# Reshaping an antibody interface on a bacterial nucleotidyltransferase

The target was a bacterial nucleotidyltransferase, possibly a single domain of the enzyme, and the binder was an antibody Fv.

Target sequence: MATSLDRDKEAVLRALRPYLEGTGTRLFLFGSFARGEGRQASDLDLALLSPVPLKDLMPLLREALEEAPVVRRVDLVDLAEAEPAFRERVLREGVLWAEF

Starting Fv: VH: EVQLVESGPALVKPTQTLTLTCSFSGFSLSTSPVGVSWIRQPPGKALEWLALIYIGPIIDYITYSSSLKTRLTISKDTSKSQVVLTMTNMDPVDTATYYCARDVYYGSVGGYLMDLWGRGTLVTVSS VL: QPVLTQPPSASGTPGQRVTISCSGSSSNIGLYYVSWYQQVPGTAPKLLIYGNSNRPSGVPDRFSGSKSATSASLAISGLQSEDEADYYCAAVDISSGAGYVFGGGTKLTVL

Backbone model:
């Protein structure tokens, strides 16, 4: 039986793929779930690293995630716009979920 | 056969706007994902990437060289199989051969790559 | 200075192995695939290596690419006179707004 995190992952991928397919964008899980410290009430912290600029697409991606059947609140970060130290930490600690 | 051909003026005066057209055949920008980059090369010098238009499933992605972005505009005309680059306020240091190239992304193995290049067009900027 | 640093020149004799380095950073080669382009004098560049180490159809297997951390390397074994050309590495660079950057190029001379 799949975990609730596994169901959330599948829902997230289904929501994002129509927008990101063919772009080479990578999706990472970070934060408490990536460290093995996630709880039922924890946010789902997600980050994108893309070889194309996502700035204008980010509002559409966030909207798609709000409409997805994900029980947790999802936080989505564009690593290209993040501070270098934060980006480096996410890439070090994060779990690769997909490459589109 | 896939081809790209650059066209535009051979001579431009300082301060003028350069308009270059990349005409291509053998592929279509309506079949995403695919793109076109512009690259220049001053005589005897290195390649310098200028701009990309990449056709995504929902939006088009446009990226410019950070040092030149205030001077560049890239656009497409899918019905004519053309991509157009404009570059404002030309200066003699902008004298170069200008290339267009097809950009593709090969998923798990490739990243972005310019798999086919035009032959280039020399643009001289002289008073 | 180019964002990606290559030696300006390299040389070898026919049959030798030559390597060309490409030094980048955590904002480009450390995050993204590397490609290599060959430019024979007087011609347009052509794709030589993509995805760090893959050869497109028609490129001899004596050309190989590799990547380690923030650097990449092109190796040419069994050097031939037709390999005399300029070689450019390239990658996406996140610090320039996810733009594409080329190395400064390496002129390879076959002696």
């Amino acid at each position: 039986m799949a975990t609730s995190l596994d169901r959330d992952k599948e829902a997230v991928l289904r929501a994002l793929r129509p927008y990101l397919e063919g772009t080479g964008t990578r999706l990472f899980l970070f934060g408490s779930f990536a460290r093995g410290e996630g709880r039922q009430a924890s946010d789902l912290d997600l980050a994108l690293l893309s070889p194309v600029p996502l700035k204008d697409l980010m509002p559409l991606l966030r909207e798609a995630l709000e409409e997805a059947p994900v029980v947790r609140r999802v936080d989505l970060v564009d690593l290209a716009e993040a501070e270098p130290a934060f980006r480096e930490r996410v890439l070090r600690e994060g779990v690769l979920w997909a490459e589109f | 056969e896939v081809q790209l051909v650059e066209s535009g003026p051979a001579l431009v005066k300082p301060t003028q706007t350069l308009t270059l057209t990349c005409s291509f055949s053998g592929f279509s920008l309506s079949t995403s994902p695919v793109g076109v980059s512009w690259i220049r090369q001053p005589p005897g010098k290195a390649l310098e990437w200028l701009a990309l238009i990449y056709i995504g499933p929902i939006i088009d992605y446009i990226t410019y060289s950070s040092s030149l972005k205030t001077r560049l505009t890239i656009s497409k005309d899918t019905s004519k199989s053309q991509v157009v680059l404009t570059m404002t306020n030309m200066d003699p240091v902008d004298t170069a051969t200008y290339y267009c190239a097809r950009d593709v992304y090969y998923g798990s193995v490739g990243g972005y790559l310019m798999d086919l290049w035009g032959r280039g067009t020399l643009v001289t900027v002289s008073s | 200075q180019p964002v990606l640093t290559q030696p300006p020149s390299a040389s070898g004799t026919p049959g030798q192995r030559v390597t060309i380095s490409c030094s980048g950073s955590s904002s480009n080669i450390g995050l993204y695939y590397v490609s290599w382009y060959q430019q024979v004098p007087g011609t347009a560049p052509k794709l030589l290596i993509y995805g760090n180490s893959n050869r497109p159809s028609g490129v001899p297997d004596r050309f190989s690419g590799s990547k380690s951390a923030t650097s990449a390397s092109l190796a040419i074994s069994g050097l031939q006179s037709e390999d005399e050309a300029d070689y450019y590495c390239a990658a996406v660079d996140i610090s320039s707004g996810a733009g594409y950057v080329f190395g400064g190029g390496t002129k390879l001379t076959v002696l």

None of these antibodies was made or assayed, so every structure and outcome is a computed prediction. H: and L: mark heavy- and light-chain residues, numbered sequentially along each chain, and unprefixed residues belong to the target.

The site centered on two target loops, E21 to T23 and S50 to L54, flanked by helices and strands. These loops offered small hydrophobic surfaces and exposed backbone. The heavy chain covered Y19, G22 to G24, V52 and L57, while the light chain covered R26, L49 to P51, A80 and R87. Each design was compared with its parent, the best design up to that point.

## Design 1: H:Y105F/L:V92E/L:A98Y

H:Y105 lay against G24 and hydrogen-bonded to E99, L:V92 rested on P51, and L:A98 grazed S50 to P53. On this prediction, the substitutions would make binding about the same, so the parent stayed.

H:F105, lacking the hydroxyl, lost the E99 bond and lay on T23 and P51. L:E92 still met P51, and L:Y98 covered P51 to P53 and A80. Gains and losses may have canceled.

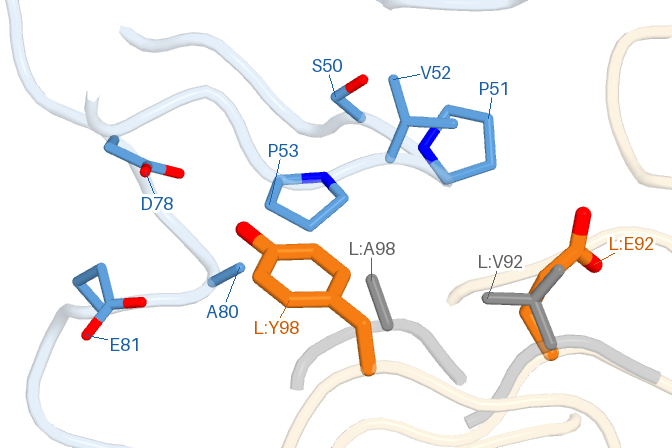
L:A98Y and L:V92E near S50 to P53 and A80, with old side chains gray, new ones orange and target residues blue. Dashes in these pictures mark polar contacts in a single prediction; a bond that most other predictions lack is treated as absent in the text.

## Design 2: H:P33T/L:Y32N

H:P33 sat against G22, while L:Y32 covered L49 to P51 and hydrogen-bonded to the S50 backbone. According to the structural model, this pair greatly decreased binding, and it was dropped.

No reliable bound structure emerged. Asparagine lacks tyrosine's broad face, and replacing proline can loosen a loop, so either could have been responsible.

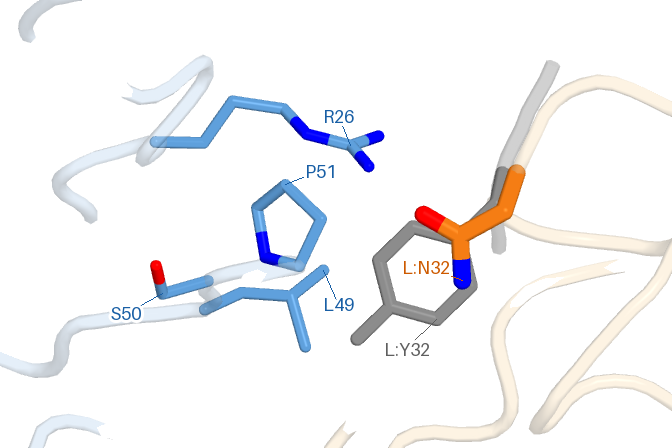
L:Y32N beside R26, L49, S50 and P51.

## Design 3: H:I59Y/H:Y61T/H:Y105Q

H:I59 touched L57, H:Y61 lay across T23 and V52, and H:Y105 met G24 and E99. Predicted binding after these substitutions was about the same, and the parent remained.

H:Y59 reached both L57 and L60, while the smaller H:T61 kept only V52. H:Q105 bonded to the G22 backbone, and H:Y112 lost its bond to T23. The interface seemed to trade contacts without a net gain.

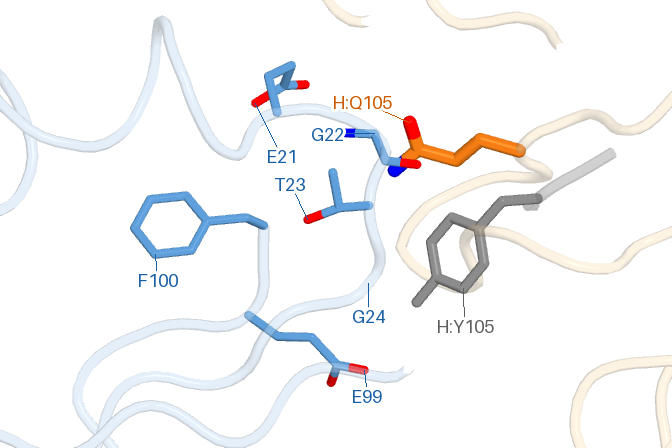
H:Y105Q near E21 to G24, E99 and F100.

## Design 4: L:L31N/L:Y32F

Consider L:L31N/L:Y32F. The leucine touched L49 and bonded to R26 through its own backbone, and the tyrosine spanned L49 to P51. The pair hardly changed predicted binding and was not adopted.

L:N31 preserved both interactions, as a backbone bond needs no particular side chain. L:F32 lost the S50 hydrogen bond but covered the same three residues, suggesting that the ring mattered more than its hydroxyl.

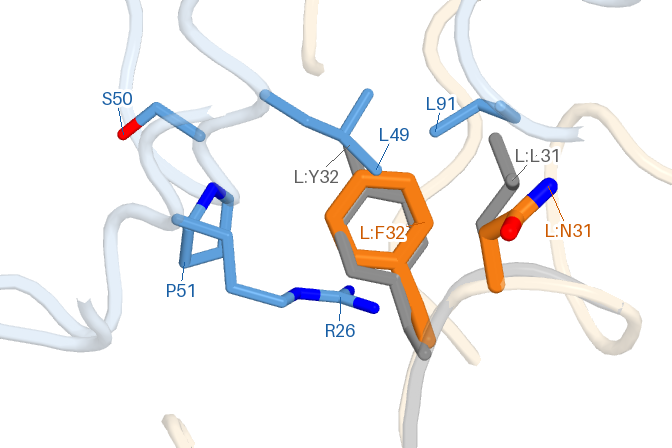
L:Y32F and L:L31N beside R26 and L49 to P51.

## Design 5: H:P33A/H:Y61H/L:Y32I

The original residues contacted G22 (H:P33), T23 and V52 (H:Y61), and L49 to P51 (L:Y32). The computed binding outlook was strongly negative, so the parent stayed.

The model could not place this Fv with confidence. As in design 2, H:P33 and L:Y32 changed together, so their effects could not be separated from each other or from the histidine's.

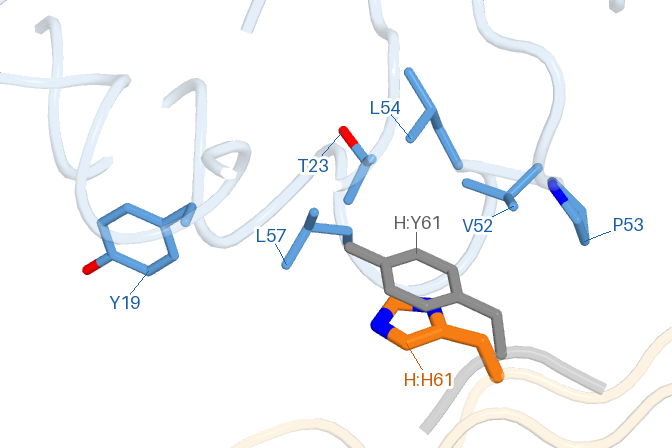
H:Y61H laid onto the parent's pose, near Y19, T23, V52 and L57.

## Design 6: H:G56I/H:Y112V

H:G56 had no consistent target contact, whereas H:Y112 lay on P51 and V52 and bonded to the T23 backbone. On this prediction, the pair would make binding stronger, and it became the parent.

H:I56 settled against Y19, which H:P57 no longer touched, while H:V112 only brushed G22 and T23. H:Y61 gained a bond to the Y19 backbone, and H:Y105 lost its bond to E99. A better fit around the aromatic Y19 plausibly outweighed the losses, though neither substitution was tested alone.

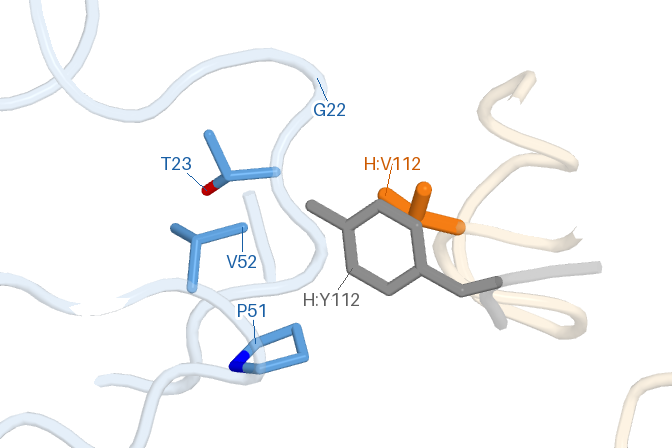
H:Y112V near G22, T23, P51 and V52.

## Design 7: H:P33V/L:Y32H

In the new parent, H:P33 only skimmed G22, and L:Y32 still covered L49 to P51. According to the structural model, these substitutions decreased binding, and they were discarded.

H:V33 made firmer contact with G22, but L:H32 lost S50 entirely, and H:I59 left L57. Histidine's smaller, more polar ring may have covered this patch less well than tyrosine or phenylalanine.

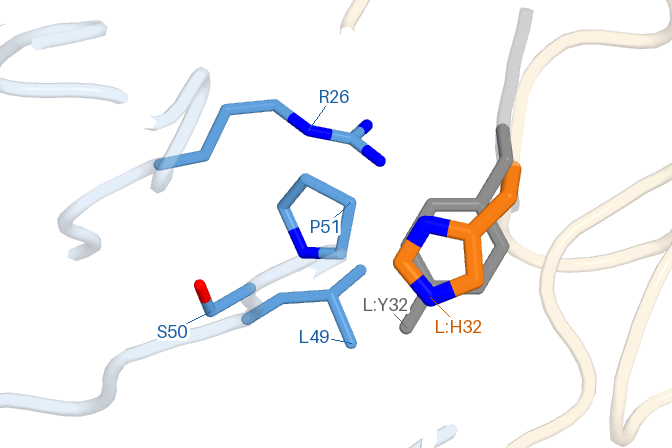
L:Y32H beside R26 and L49 to P51.

## Design 8: H:I59V/L:L31Q

H:I59 rested on L57, and L:L31 engaged L49 and R26. Modelled binding after this pair was much weaker, so the parent was retained.

L:Q31 kept both interactions and added L91, while the shorter H:V59 scarcely reached L57. Lost hydrophobic contact may have contributed, since the longer tyrosine had been tolerated there, but the contacts did not explain so large a drop.

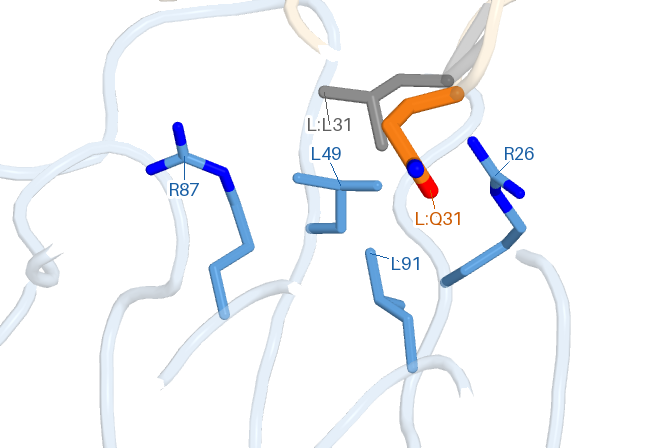
L:L31Q near R26, L49, R87 and L91.

## Design 9: H:I58S/L:S26Y/L:I94N

Next came H:I58S/L:S26Y/L:I94N. H:I58 covered P18 and Y19, L:S26 grazed E88, and L:I94 touched A80 and R87. The set hurt predicted binding and was rejected.

H:S58 bonded to the P18 backbone and kept Y19, and L:Y26 lay against E88. However, L:N94 lost R87, and H:I59 lost L57. Replacing two isoleucines with polar residues probably cost more hydrophobic burial than the new contacts repaid.

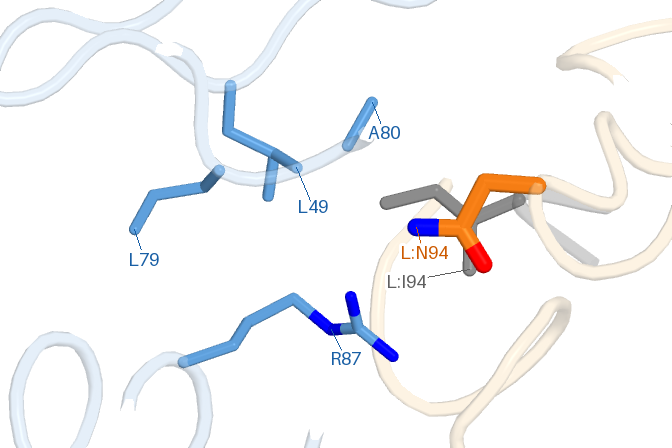
L:I94N near L49, L79, A80 and R87.

## Design 10: H:V112K/L:Y32R

H:V112 lightly touched G22 and T23, and L:Y32 lay over L49 to P51. The predicted outlook for binding was strongly negative, and the parent stood.

No dependable pose was found. Both substitutions brought positive charge toward largely uncharged surfaces, where burying it would be costly, and L:R32 might also have been repelled by R26.

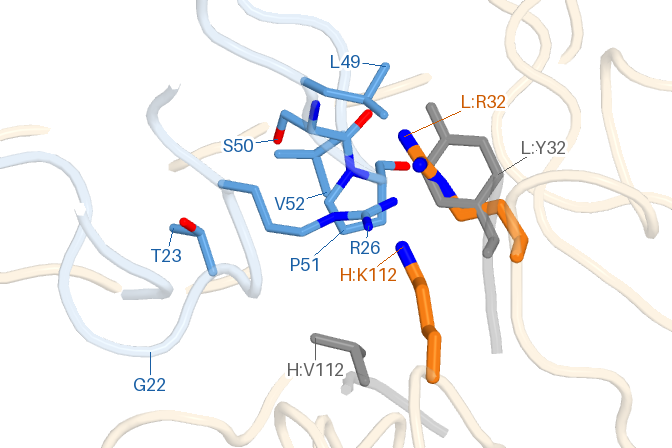
L:Y32R and H:V112K near G22, T23, R26 and L49 to V52.

## Design 11: L:S96R/L:A98V/L:Y100R

In CDR-L3, neither L:S96 nor L:Y100 made lasting contact, and L:A98 only brushed S50 to P53. On this prediction, the three substitutions would make binding stronger, and they were carried forward.

L:V98 fitted against P51, V52 and P53, L:R100 hydrogen-bonded to the P51 backbone, and L:R96 stayed clear of the target. H:Y54 gained V52, while H:Y105 lost contact with G22 and F100. The likely benefit was a closer grip on the P51 loop, with valine covering its hydrophobic side chains and arginine donating to a backbone carbonyl.

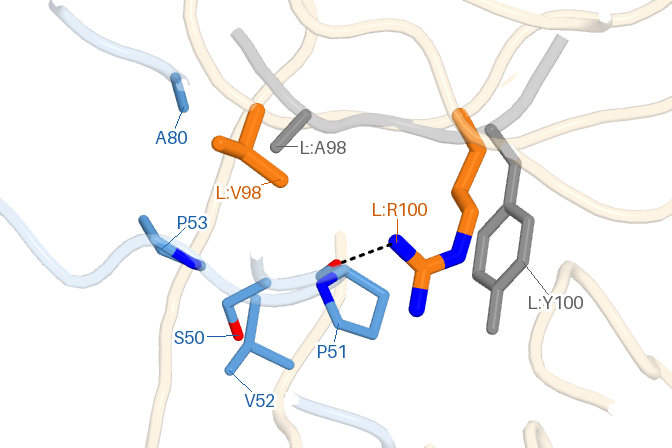
L:A98V and L:Y100R beside S50 to P53.

## Design 12: H:V112F/L:V92T

H:V112 by now had no consistent contact, and L:V92 rested on P51. According to the structural model, this pair increased binding, making it the new parent.

H:F112 bridged T23 and P51, and L:T92, similar in shape to valine, kept P51. H:Y105 regained G22 as H:P33 lost it. A nonpolar ring joining the two target loops was the likelier source of the gain, although threonine's share was not isolated.

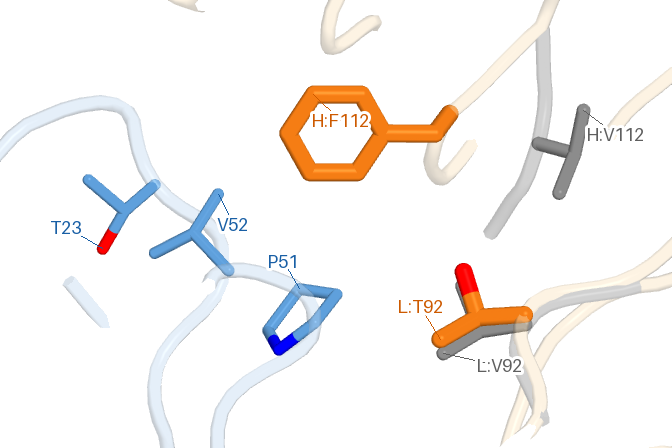
H:V112F and L:V92T near T23, P51 and V52.

## Design 13: H:Y105W/L:S26D/L:Y32I

H:Y105 lay on G22 and G24, L:S26 skimmed E88, and L:Y32 held L49 to P51. Computed binding after these substitutions was weaker, so they were dropped.

H:W105 spread over G22 to G24 and E99. However, L:D26 put a negative charge close to E88, and L:I32 left its patch, merely grazing R26. Repulsion and the missing ring probably outweighed tryptophan's extra coverage.

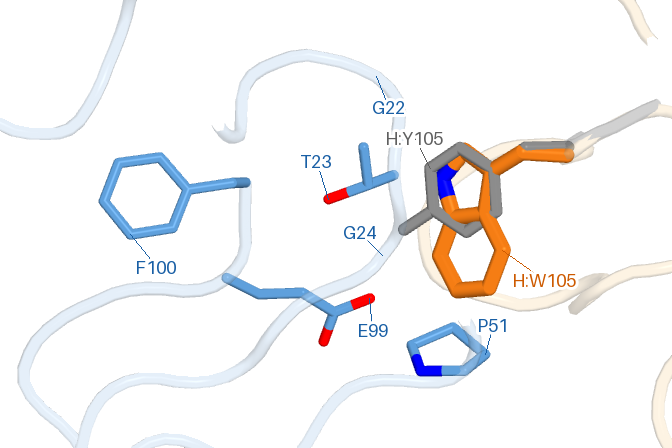
H:Y105W near G22 to G24, P51 and E99.

## Design 14: H:P33G/L:I94V/L:V98P

Consider H:P33G/L:I94V/L:V98P. H:P33 brushed G22, L:I94 met A80 and R87, and L:V98 covered P51 to P53. The set badly hurt predicted binding, and the parent stayed.

H:G33 still brushed G22, L:V94 lost R87, and L:P98 added A80. L:S26 and L:S27 gained bonds to E88 and R87, but L:R100 lost its P51 bond and L:Y32 packed less fully. Proline may have distorted CDR-L3, or glycine may have loosened CDR-H1.

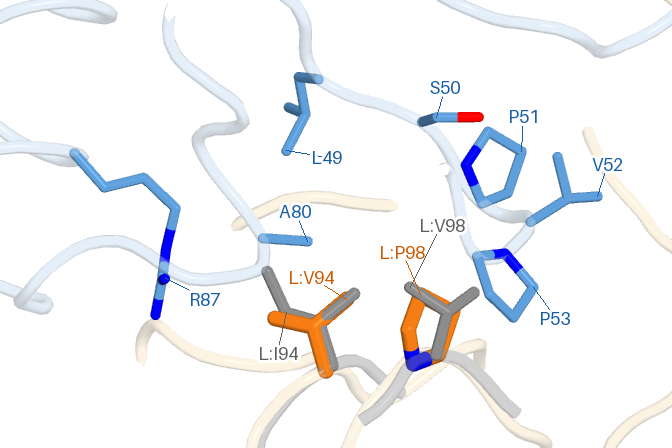
L:V98P and L:I94V near P51 to P53, A80 and R87.

## Design 15: L:V98A/L:R100A

L:V98 covered P51 to P53, and L:R100 bonded to the P51 backbone. The modelled binding outlook for two alanines was strongly negative, so both residues were kept.

L:A98 held V52 and P53 but lost P51, while L:A100 no longer engaged the target. Heavy-chain contacts shifted too, with H:I59 leaving L57. This supported the reading of design 11, though it did not divide the credit between valine and arginine.

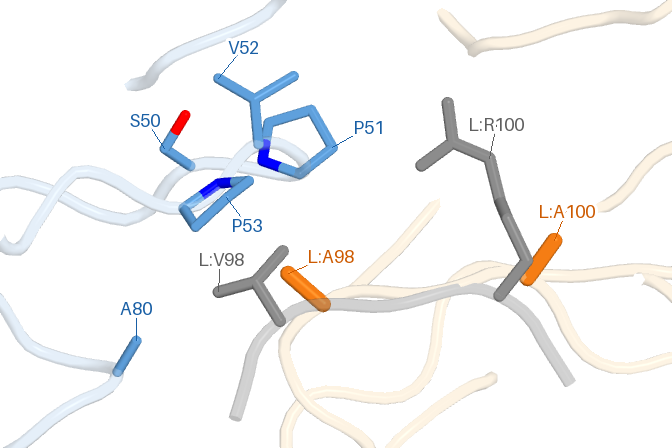
L:V98A and L:R100A beside S50 to P53.

## Design 16: H:S32G/H:L113G

Neither H:S32 nor H:L113 touched the target consistently. On this prediction, two glycines would make little difference to binding, and the parent remained.

The glycines made no lasting contact either. H:Y54, H:Y105 and H:F112 each lost a contact, apparently at little cost. Lying off the binding surface may explain why these positions tolerated the change.

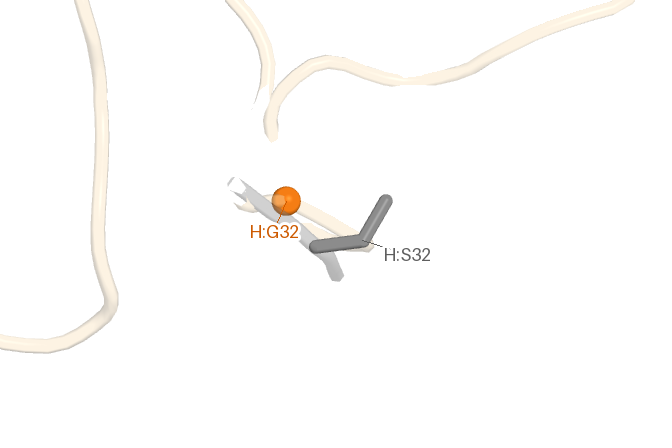
H:S32G, with no target residue close enough to draw.

## Design 17: H:I56D/H:Y105T

H:I56 rested on Y19, and H:Y105 on G22 and G24. According to the structural model, this pair sharply decreased binding, and it was discarded.

The bound arrangement became too uncertain to read. Aspartate is a poor partner for an aromatic face, and threonine may have lacked the reach of the phenylalanine and glutamine tolerated earlier at H:105.

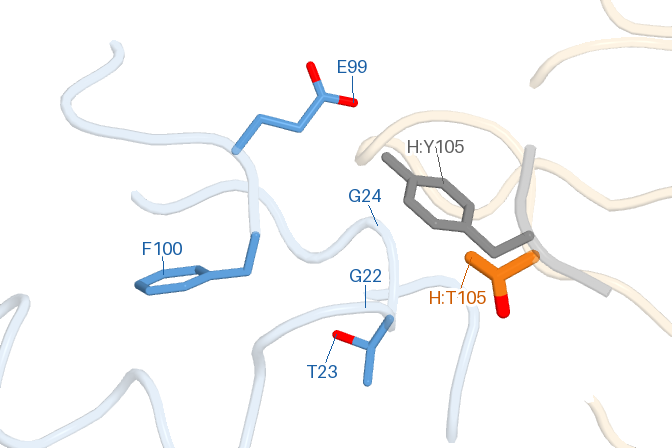
H:Y105T laid onto the parent's pose, near G22 to G24 and E99.

## Design 18: H:Y54N/H:Y105D

H:Y54 bonded to the G22 backbone and touched T23 and V52, while H:Y105 covered G22 and G24. Predicted binding after this pair was much weaker, so the parent stood.

H:N54 only grazed V52, and H:D105 only grazed G22 and T23. H:I56, H:I58 and H:F112 also lost contacts. Two short polar side chains probably could not replace the rings around the G22 loop, and aspartate may have been disfavored near E99.

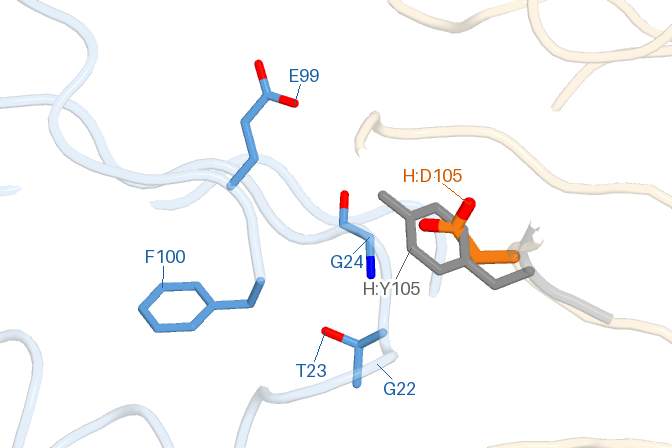
H:Y105D near G22 to G24, E99 and F100.

## The resulting Fv

Design 12 was the best overall, with a confidently modelled interface and far better predicted binding than the start. Its net substitutions were H:G56I/H:Y112F/L:V92T/L:S96R/L:A98V/L:Y100R.

Final Fv: VH: EVQLVESGPALVKPTQTLTLTCSFSGFSLSTSPVGVSWIRQPPGKALEWLALIYIIPIIDYITYSSSLKTRLTISKDTSKSQVVLTMTNMDPVDTATYYCARDVYYGSVGGFLMDLWGRGTLVTVSS VL: QPVLTQPPSASGTPGQRVTISCSGSSSNIGLYYVSWYQQVPGTAPKLLIYGNSNRPSGVPDRFSGSKSATSASLAISGLQSEDEADYYCAATDISRGVGRVFGGGTKLTVL

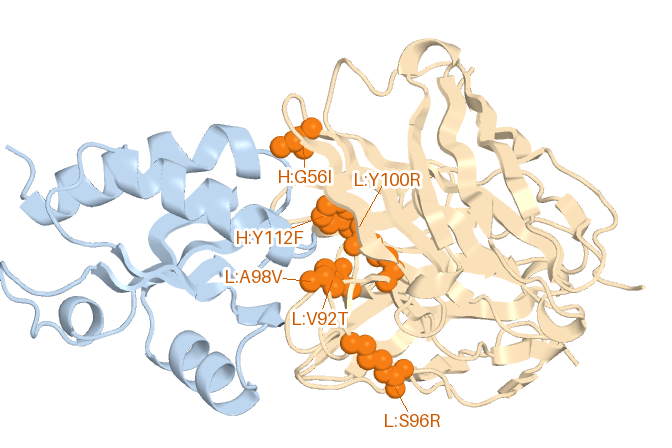
The final complex, with the target pale blue, the binder pale orange and side chains that differ from the start as orange spheres.

## What this target wants from a binder

The predictions favored close hydrophobic coverage of both target loops, secured by hydrogen bonds to their backbone. On the P51 loop, that meant tyrosine or phenylalanine at L:32, valine at L:98 together with arginine at L:100, and phenylalanine at H:112 bridging to T23.

Around Y19 and G22, they favored isoleucines at H:56 and H:58 and tyrosines at H:54 and H:61 for packing and backbone bonds. H:105 accepted tyrosine, phenylalanine or glutamine. At the edges, the favored side chains were long enough to reach L57 from H:59 and R87 from L:94.

The predictions disfavored small polar or charged replacements for the main packing residues, and negative charge beside E88 or E99. Every design replacing H:P33 also fared worse, so proline was the safer choice. Since substitutions always came in groups, these preferences remain inferences about individual positions.